The surface this binder covered joined a hydrophobic stretch of the target's helices to the face of a neighbouring sheet, with loops and charged side chains around the rim. The target was a bacterial Activator of Hsp90 ATPase homologue 1/2-like C-terminal domain-containing protein, and the binder was a helical minibinder of 64 residues. Every structure and outcome here was a computed view of the interface, with nothing measured in a laboratory.

Target sequence: MEILVYEVEINAPIEKVWNVLWNSETYNAWTKFFAPDSSMRTDWKIGGKTYFLDGEGNGMVSTIEEMKKPEVLIFKHLGMIKEGKEDLESEEVKGWSGSLEKYFLSQNGNTTTLKVELATLPEYIGMLKSGFIQGFEVVKHIAEGS

Starting binder: NDEEEFLERLGDASLYQIFWLLTEIGRYRRARRRNGEEADEIFEALSPKDRDLFEALYRYFFDR

Here is the predicted structure of the unmutated complex.
């Protein structure tokens, strides 16, 4: 397991950045760099189920470990979904299950720092980092433009 | 560079599909050390589309 860390500065209020990240109207605009038809289905409850999905039924089963809007959102990844079928128990899933994906926002004056910290496998790092670099530029563009 | 070429070969593939296939490659590699027949079964259970991406990922990450 390795920790991917990436952050950007956004010249927008913290609540606006939070809303661009997590509102369904803008979620796909920045997450499309991970999957073209990406979506998140969540009950927004700590300990509840959160599903991250592509348009083909592949994805992640997760839970919200911590949420303090608009500053902190932490997901705990539980398993994978392939064509609608969950895998929470395989040897390969057990190697990373319980890993955390953490989003931190902090505001200093007119600037919000958006930071992600993600525990992941070495094989995933390059593709995930590429996605965050491109995705967070879209978040910045949207948040600063409205 | 090699990273840019690899990403272009992936095209619009979902990272969730890719990550699942990397999991299957891990299963394949472990099985191959124990029993080649088990490894063959893992690969043959994949759809033709998934097999093509499996091979590209395998070469990039494990066979360079």
């Amino acid at each position: 397991m390795e920790i991917l860390v990436y952050e950007v500065e956004i010249n927008a209020p913290i609540e606006k950045v939070w809303n661009v990240l997590w509102n369904s109207e803008t979620y796909n605009a920045w997450t499309k760099f991970f999957a073209p038809d990406s979506s998140m289905r969540t009950d927004w409850k700590i300990g509840g189920k959160t599903y991250f999905l592509d348009g083909e039924g592949n994805g992640m089963v997760s839970t919200i470990e911590e949420m303090k809007k608009p500053e902190v959102l932490i997901f705990k990844h539980l398993g994978m979904i392939k064509e609608g079928k969950e895998d929470l128990e395989s040897e390969e899933v057990k190697g990373w299950s319980g890993s955390l994906e953490k989003y931190f926002l902090s505001q200093n004056g007119n600037t919000t720092t958006l930071k992600v910290e993600l525990a992941t496998l070495p094989e995933y790092i390059g593709m995930l980092k590429s996605g965050f670099i491109q995705g967070f530029e879209v978040v910045k563009h949207i948040a600063e433009g409205s | 560079n090699d990273e840019e070429e690899f990403l272009e070969r992936l095209g619009d593939a979902s990272l969730y599909q890719i990550f699942w296939l990397l999991t299957e490659i891990g299963r394949y590699r472990r099985a191959r050390r124990r029993n080649g027949e088990e490894a063959d079964e893992i690969f043959e259970a994949l759809s033709p589309k998934d097999r093509d991406l499996f091979e590209a990922l395998y070469r990039y990450f494990f066979d360079r």

The binder's second helix made most of the starting contacts, reaching target F34, the strands around F52 and M60, and the helix bearing Y124, M127 and L128. Mutations always refer to the binder, and each variant was made from, and compared with, the best design so far.

Y16F+I18V changed binder Y16, which lay across target A35, F52, L53, N58, G59 and M60, and I18, which met target M127. If adopted, the pair was predicted to hold the target about equally tightly, and it was not kept. F16 retained the tyrosine's partners and added target D54, while V18 still reached M127. The hydroxyl at 16 therefore seemed dispensable.

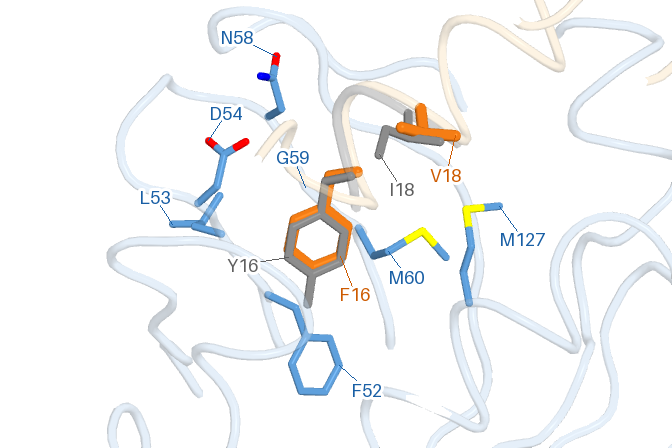
Y16F+I18V beside target F52, L53, D54, N58, G59, M60 and M127, with old side chains gray, new ones orange and target residues blue. In every panel, a dashed line is a polar contact in that particular model; the description keeps to bonds found in a majority of the models.

D12G+F19M altered a loop aspartate that grazed target P36 and a phenylalanine that rested against target Y124 and L128, with a backbone hydrogen bond to Y124. The model left the interface about as strong, so neither mutation was retained. G12 still grazed P36. M19 lost L128 and the hydrogen bond but reached target M60 and M80, perhaps an even exchange of hydrophobic contacts.

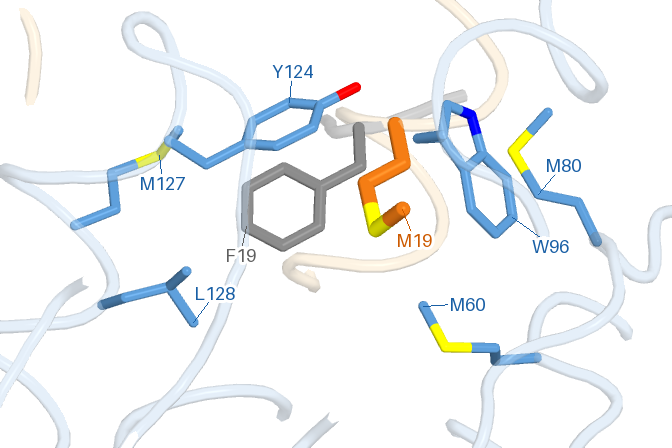
F19M among target M60, M80, W96, Y124, M127 and L128.

L15Y+Q17G replaced binder L15, which touched target F34 and M127 and shared a backbone hydrogen bond with F34, and Q17, which skimmed target N58 and K82. By the model's account, the pair likely diminished binding, and it was dropped. Y15 kept its contacts and added target L128, while G17 only brushed D54 and N58. A polar ring may have fitted the hydrophobic site poorly, or glycine may have loosened the helix.

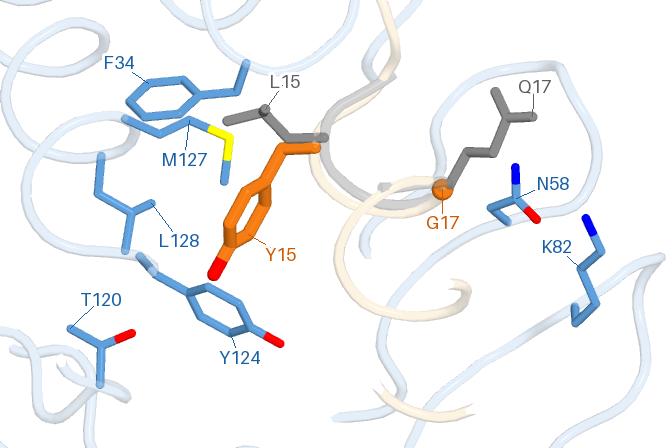
L15Y+Q17G with target F34, N58, K82, Y124, M127 and L128.

F19Y+F62Q changed the binder ring beside target Y124 and L128 and another, in the fourth helix, that hardly met target E123. The target was expected to be held more weakly, and the variant was discarded. Y19 lay against target M60, M80 and Y124 without the backbone hydrogen bond, and Q62 made no lasting contact. Burying a hydroxyl among methionines could have been costly, as could removing F62 from the binder's own packing.

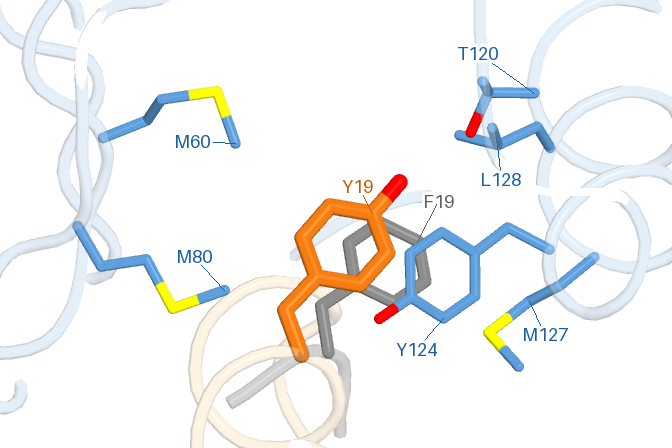
F19Y near target M60, M80, Y124, M127 and L128.

L15I+L22M exchanged the binder leucines that met target F34 and M127 (position 15) and Y124 (position 22). In the model this strengthened the interface, and the variant became the best design so far. I15 kept the backbone bond and side-chain contact with F34 but traded M127 for L128, while M22 stayed on Y124. Either new shape may have fitted the hydrophobic surface better. Binder D50 also left the like-charged target E83, but that had happened without benefit in earlier variants.

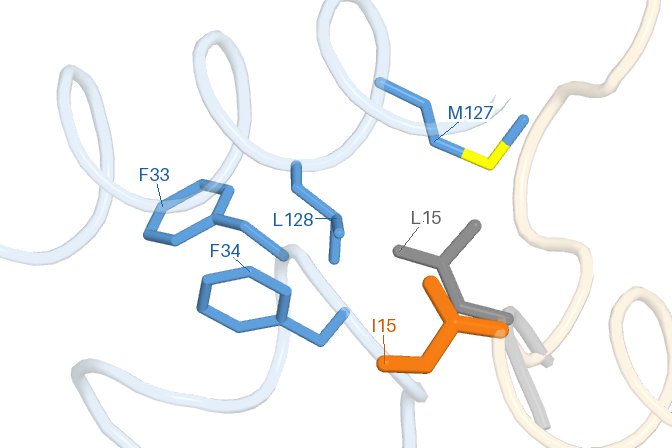
L15I beside target F33, F34, M127 and L128.

F6T+D12E changed binder F6, which had no regular target partner, and D12, at the fringe of target P36. The predictions suggested little effect on binding, and the pair was left behind. T6 stayed clear of the target and E12 just reached P36, although binder S14 lost contact with target A35. Both positions were probably too peripheral to matter much.

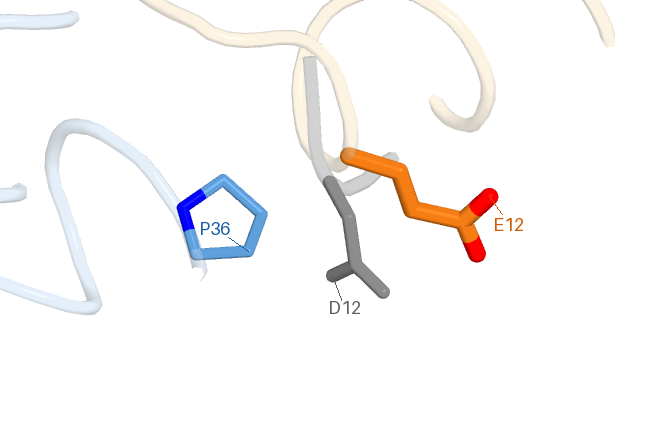
D12E next to target P36.

Q17E+M22H replaced binder Q17, now resting on target N58, and M22, on target Y124. Adopting them was predicted to loosen the hold on the target, so they were set aside. E17 only skimmed N58 and K82, whereas H22 touched target L121 and Y124 and hydrogen bonded to the latter. That bond evidently did not offset some other cost, possibly a new negative charge near the target's acidic loop.

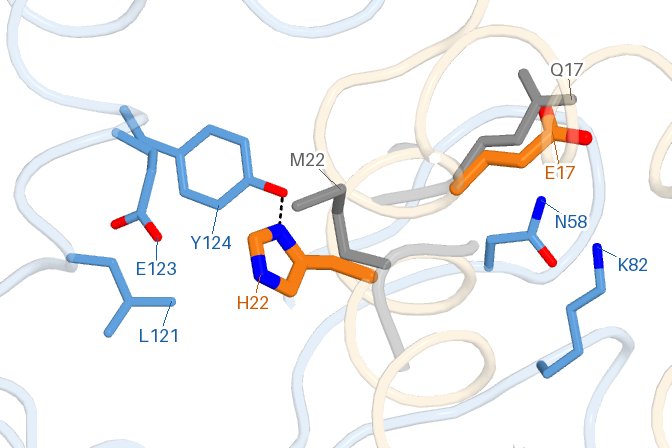
Q17E+M22H with target N58, K82, L121, E123 and Y124.

Y16W+M22L enlarged the binder ring lying across the target's strands and restored leucine in place of the methionine on target Y124. The modelled interface weakened, and the variant was not kept. W16 held target F52, N58, G59 and M60 but lost A35 and L53, while L22 still met Y124. The indole may have been too bulky to settle into the site, though undoing L22M could also have contributed.

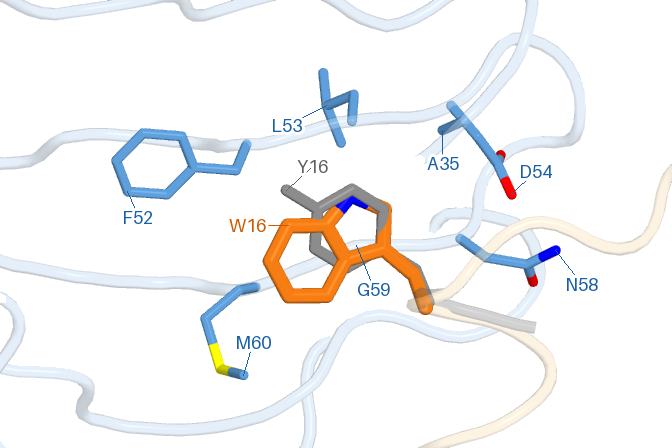
Y16W against target A35, F52, L53, D54, N58, G59 and M60.

L10Y+Y16L changed binder L10, in faint contact with target M127, and the broadly engaged Y16. Going by the model, binding likely fell, and both were dropped. Y10 found no regular partner. L16 touched target A35, L53, D54 and G59 but lost F52, N58 and M60, and binder S14 lost its hydrogen bond to D54. Leucine probably could not cover the sheet as a flat ring did.

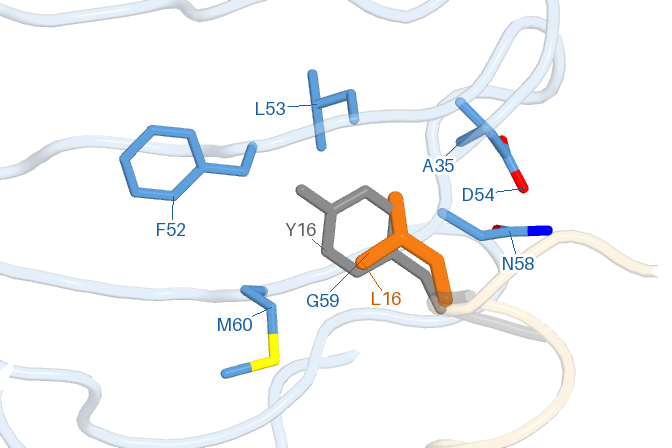
Y16L against target A35, F52, L53, D54, N58, G59 and M60.

L7V+F19L altered binder L7, which lacked a stable target contact, and F19, which in this background met target M60 and Y124. The target was expected to be held about as tightly, and the best design so far stood. V7 remained off the interface, while L19 kept both partners and added target M80 and W96. Position 19 apparently needed no aromatic ring.

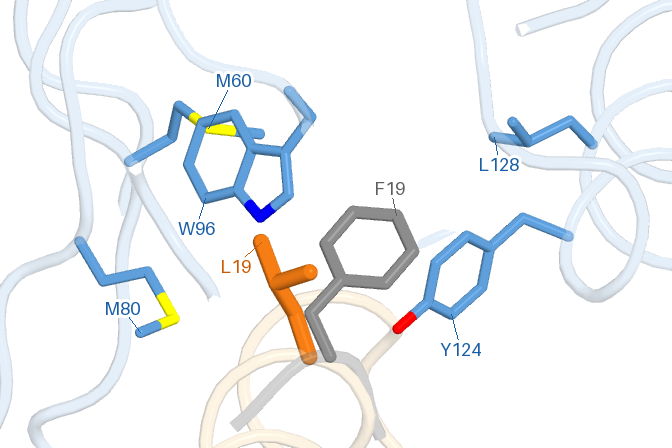
F19L among target M60, M80, W96, Y124 and L128.

I15S+F19L replaced binder I15, seated against target F34 and L128, and F19, against target M60 and Y124. The model showed a much weaker interface, and the variant was discarded. S15 kept the backbone bond and added another hydrogen bond to the F34 backbone, but lost L128. Since L19 made the same contacts as when it had been tolerated, serine was the likely cause: an extra hydrogen bond seemingly could not replace buried hydrocarbon.

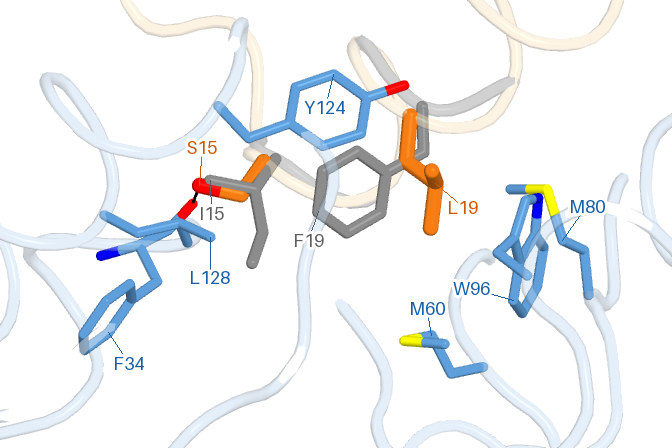
I15S+F19L with target F34, M60, M80, W96, Y124 and L128.

F19M+M22H changed the two binder residues resting on target Y124, of which F19 also met M60. Predicted binding was about unchanged, and neither was adopted. M19 kept both partners, while H22 touched target E123 and Y124 and again hydrogen bonded to Y124. This tolerance of histidine pointed toward Q17E in the earlier Q17E+M22H loss, unless M19 was compensating here.

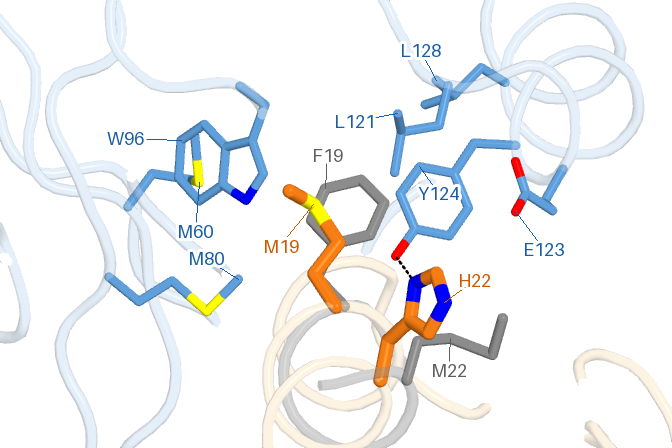
F19M+M22H with target M60, M80, W96, L121, E123 and Y124.

I15V+F61S shortened binder I15, on target F34 and L128, and removed the ring that touched target E123. With these in place the computed hold on the target was about the same, and they were not carried forward. V15 kept F34 and the backbone bond and met M127 instead of L128, while S61 left the interface. A smaller branched hydrophobe seemed sufficient at 15, and the E123 contact looked expendable.

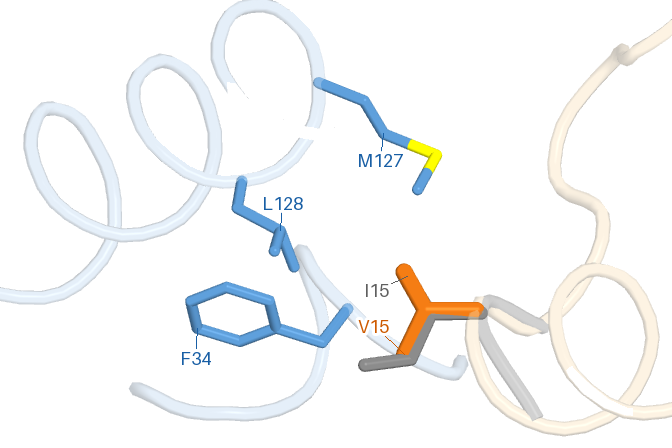
I15V beside target F34, M127 and L128.

F19M+G26S changed binder F19, on target M60 and Y124, and a second-helix glycine with no consistent target contact. The model strengthened the interface, making this the best design so far. M19 kept the same partners, and S26 now touched target E92. Because earlier variants carrying F19M had been neutral, serine may have helped by making that contact or steadying the helix, though it was never tested alone.

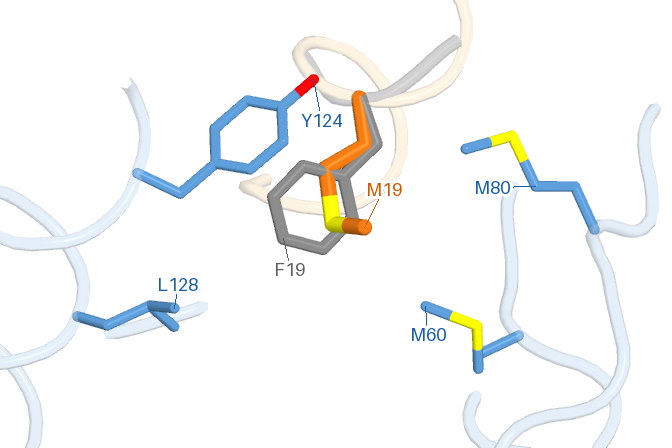
F19M among target M60, M80, Y124 and L128.

T23G+A56I replaced binder T23, which touched target M80 and E92, and A56, a fourth-helix residue without a regular target partner. From the predictions, the pair likely enhanced binding, and it became the best design so far. G23 only grazed E92, I56 stayed off the target, and binder I15 regained contact with target L128. These contacts did not readily explain the gain; relieved crowding or a better-filled binder core were possibilities.

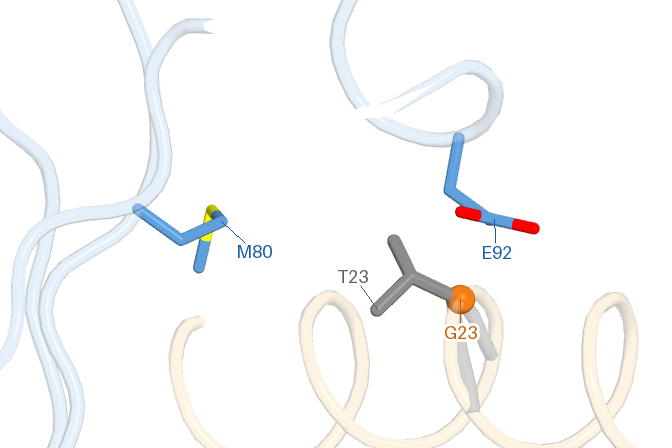
T23G near target M80 and E92.

Y16F+W20E changed binder Y16, across the target's strands, and W20, against target M80 and K82. The target was predicted to be held more weakly, and the pair was dropped. F16 kept the tyrosine's contacts and added D54, as when it had been tolerated. E20 formed a salt bridge with K82 but lost M80, while binder D50 lost its own bridge to K82 and Q17 left N58. Glutamate probably gave up hydrophobic cover merely to take over an existing charge pair.

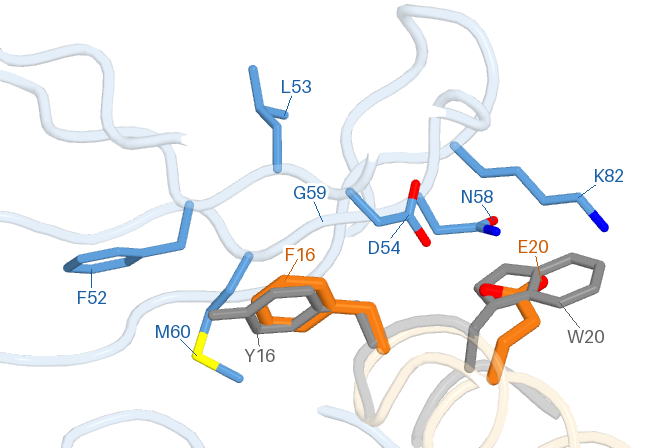
Y16F+W20E with target F52, L53, D54, N58, G59, M60 and K82.

I18V+R59E trimmed the binder side chain on target M127 and reversed a charge that had no stable target partner. The modelled interface stayed about as strong, and neither was kept. V18 met both M127 and Y124, and E59 remained away from the target. Valine again appeared adequate at 18.

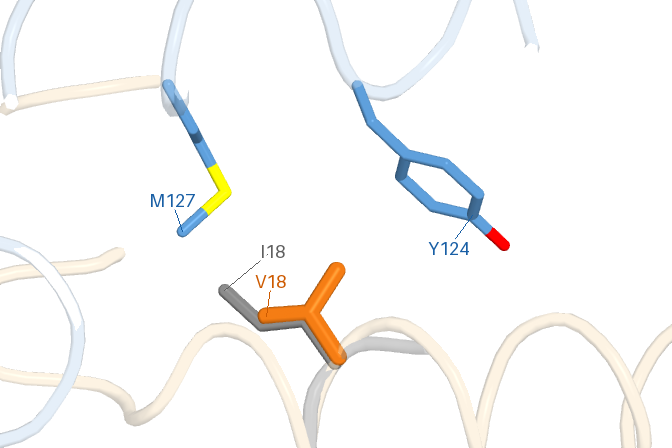
I18V beside target Y124 and M127.

E8R+K49R changed binder E8, which lay off the interface, and K49, which formed a salt bridge with target E56. The model implied no real change in binding, so the best design so far stood. R8 found no partner and R49 preserved the bridge, although binder L10 lost target M127. Either positive side chain seemed to serve at 49.

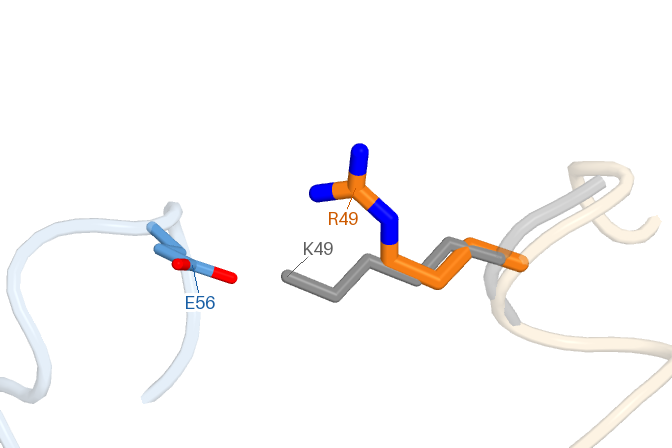
K49R facing target E56.

D2E+W20E altered binder D2, which made no lasting target contact, and W20, on target M80 and K82. Their adoption was expected to weaken the hold on the target, and they were discarded. E2 stayed clear of the interface, E20 only brushed M80 and K82, and binder Q17 again lost target N58. With so mild a companion mutation, this repeated loss strongly suggested that the tryptophan mattered.

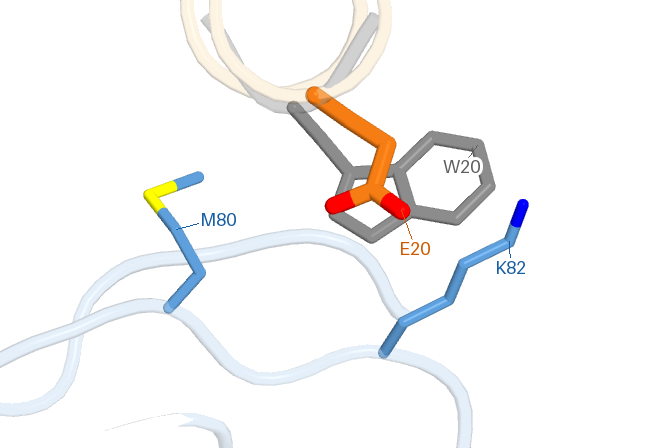
W20E near target M80 and K82.

The best design overall carried L15I+F19M+L22M+T23G+G26S+A56I. It was predicted to bind far better than the start, with a confidently modelled interface.

Final binder: NDEEEFLERLGDASIYQIMWLMGEISRYRRARRRNGEEADEIFEALSPKDRDLFEILYRYFFDR

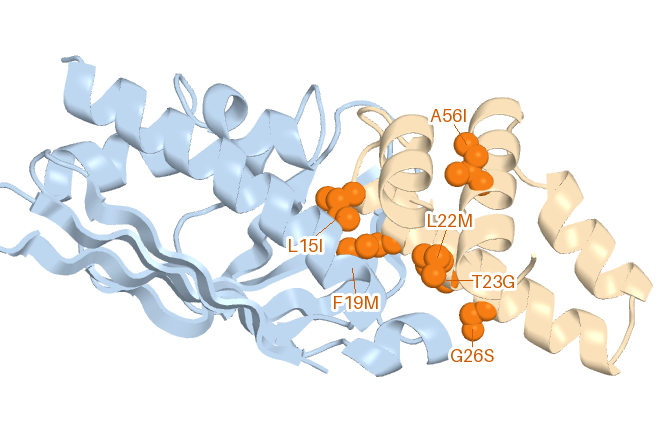
The final complex, with the target pale blue, the binder pale orange and side chains that differ from the start as orange spheres.

The predictions favored a hydrophobic face on the binder's second helix, centred on positions 15, 16, 19 and 20. Position 15 suited isoleucine or valine against target F34, along with a backbone hydrogen bond to that residue. Position 16 suited tyrosine or phenylalanine across target F52 to M60. Position 19 accepted methionine, leucine or phenylalanine near target M60 and Y124, and position 20 favored tryptophan over target M80 and K82. Beside them, isoleucine or valine at 18 covered target M127, and methionine at 22 met Y124. G23, S26 and I56 came in with predicted gains, though their separate roles stayed unresolved.

At the rim, the favored design kept binder Q17 on target N58, a hydrogen bond from binder S14 to target D54, and salt bridges from binder R30, K49 and D50 to target E92, E56 and K82 respectively. The predictions argued most clearly against serine at 15 and glutamate at 20, where new polar bonds did not make up for lost hydrophobic contact. Less certainly, since the mutations came in pairs, they disfavored tyrosine at 15 or 19, tryptophan or leucine at 16, and glycine or glutamate at 17.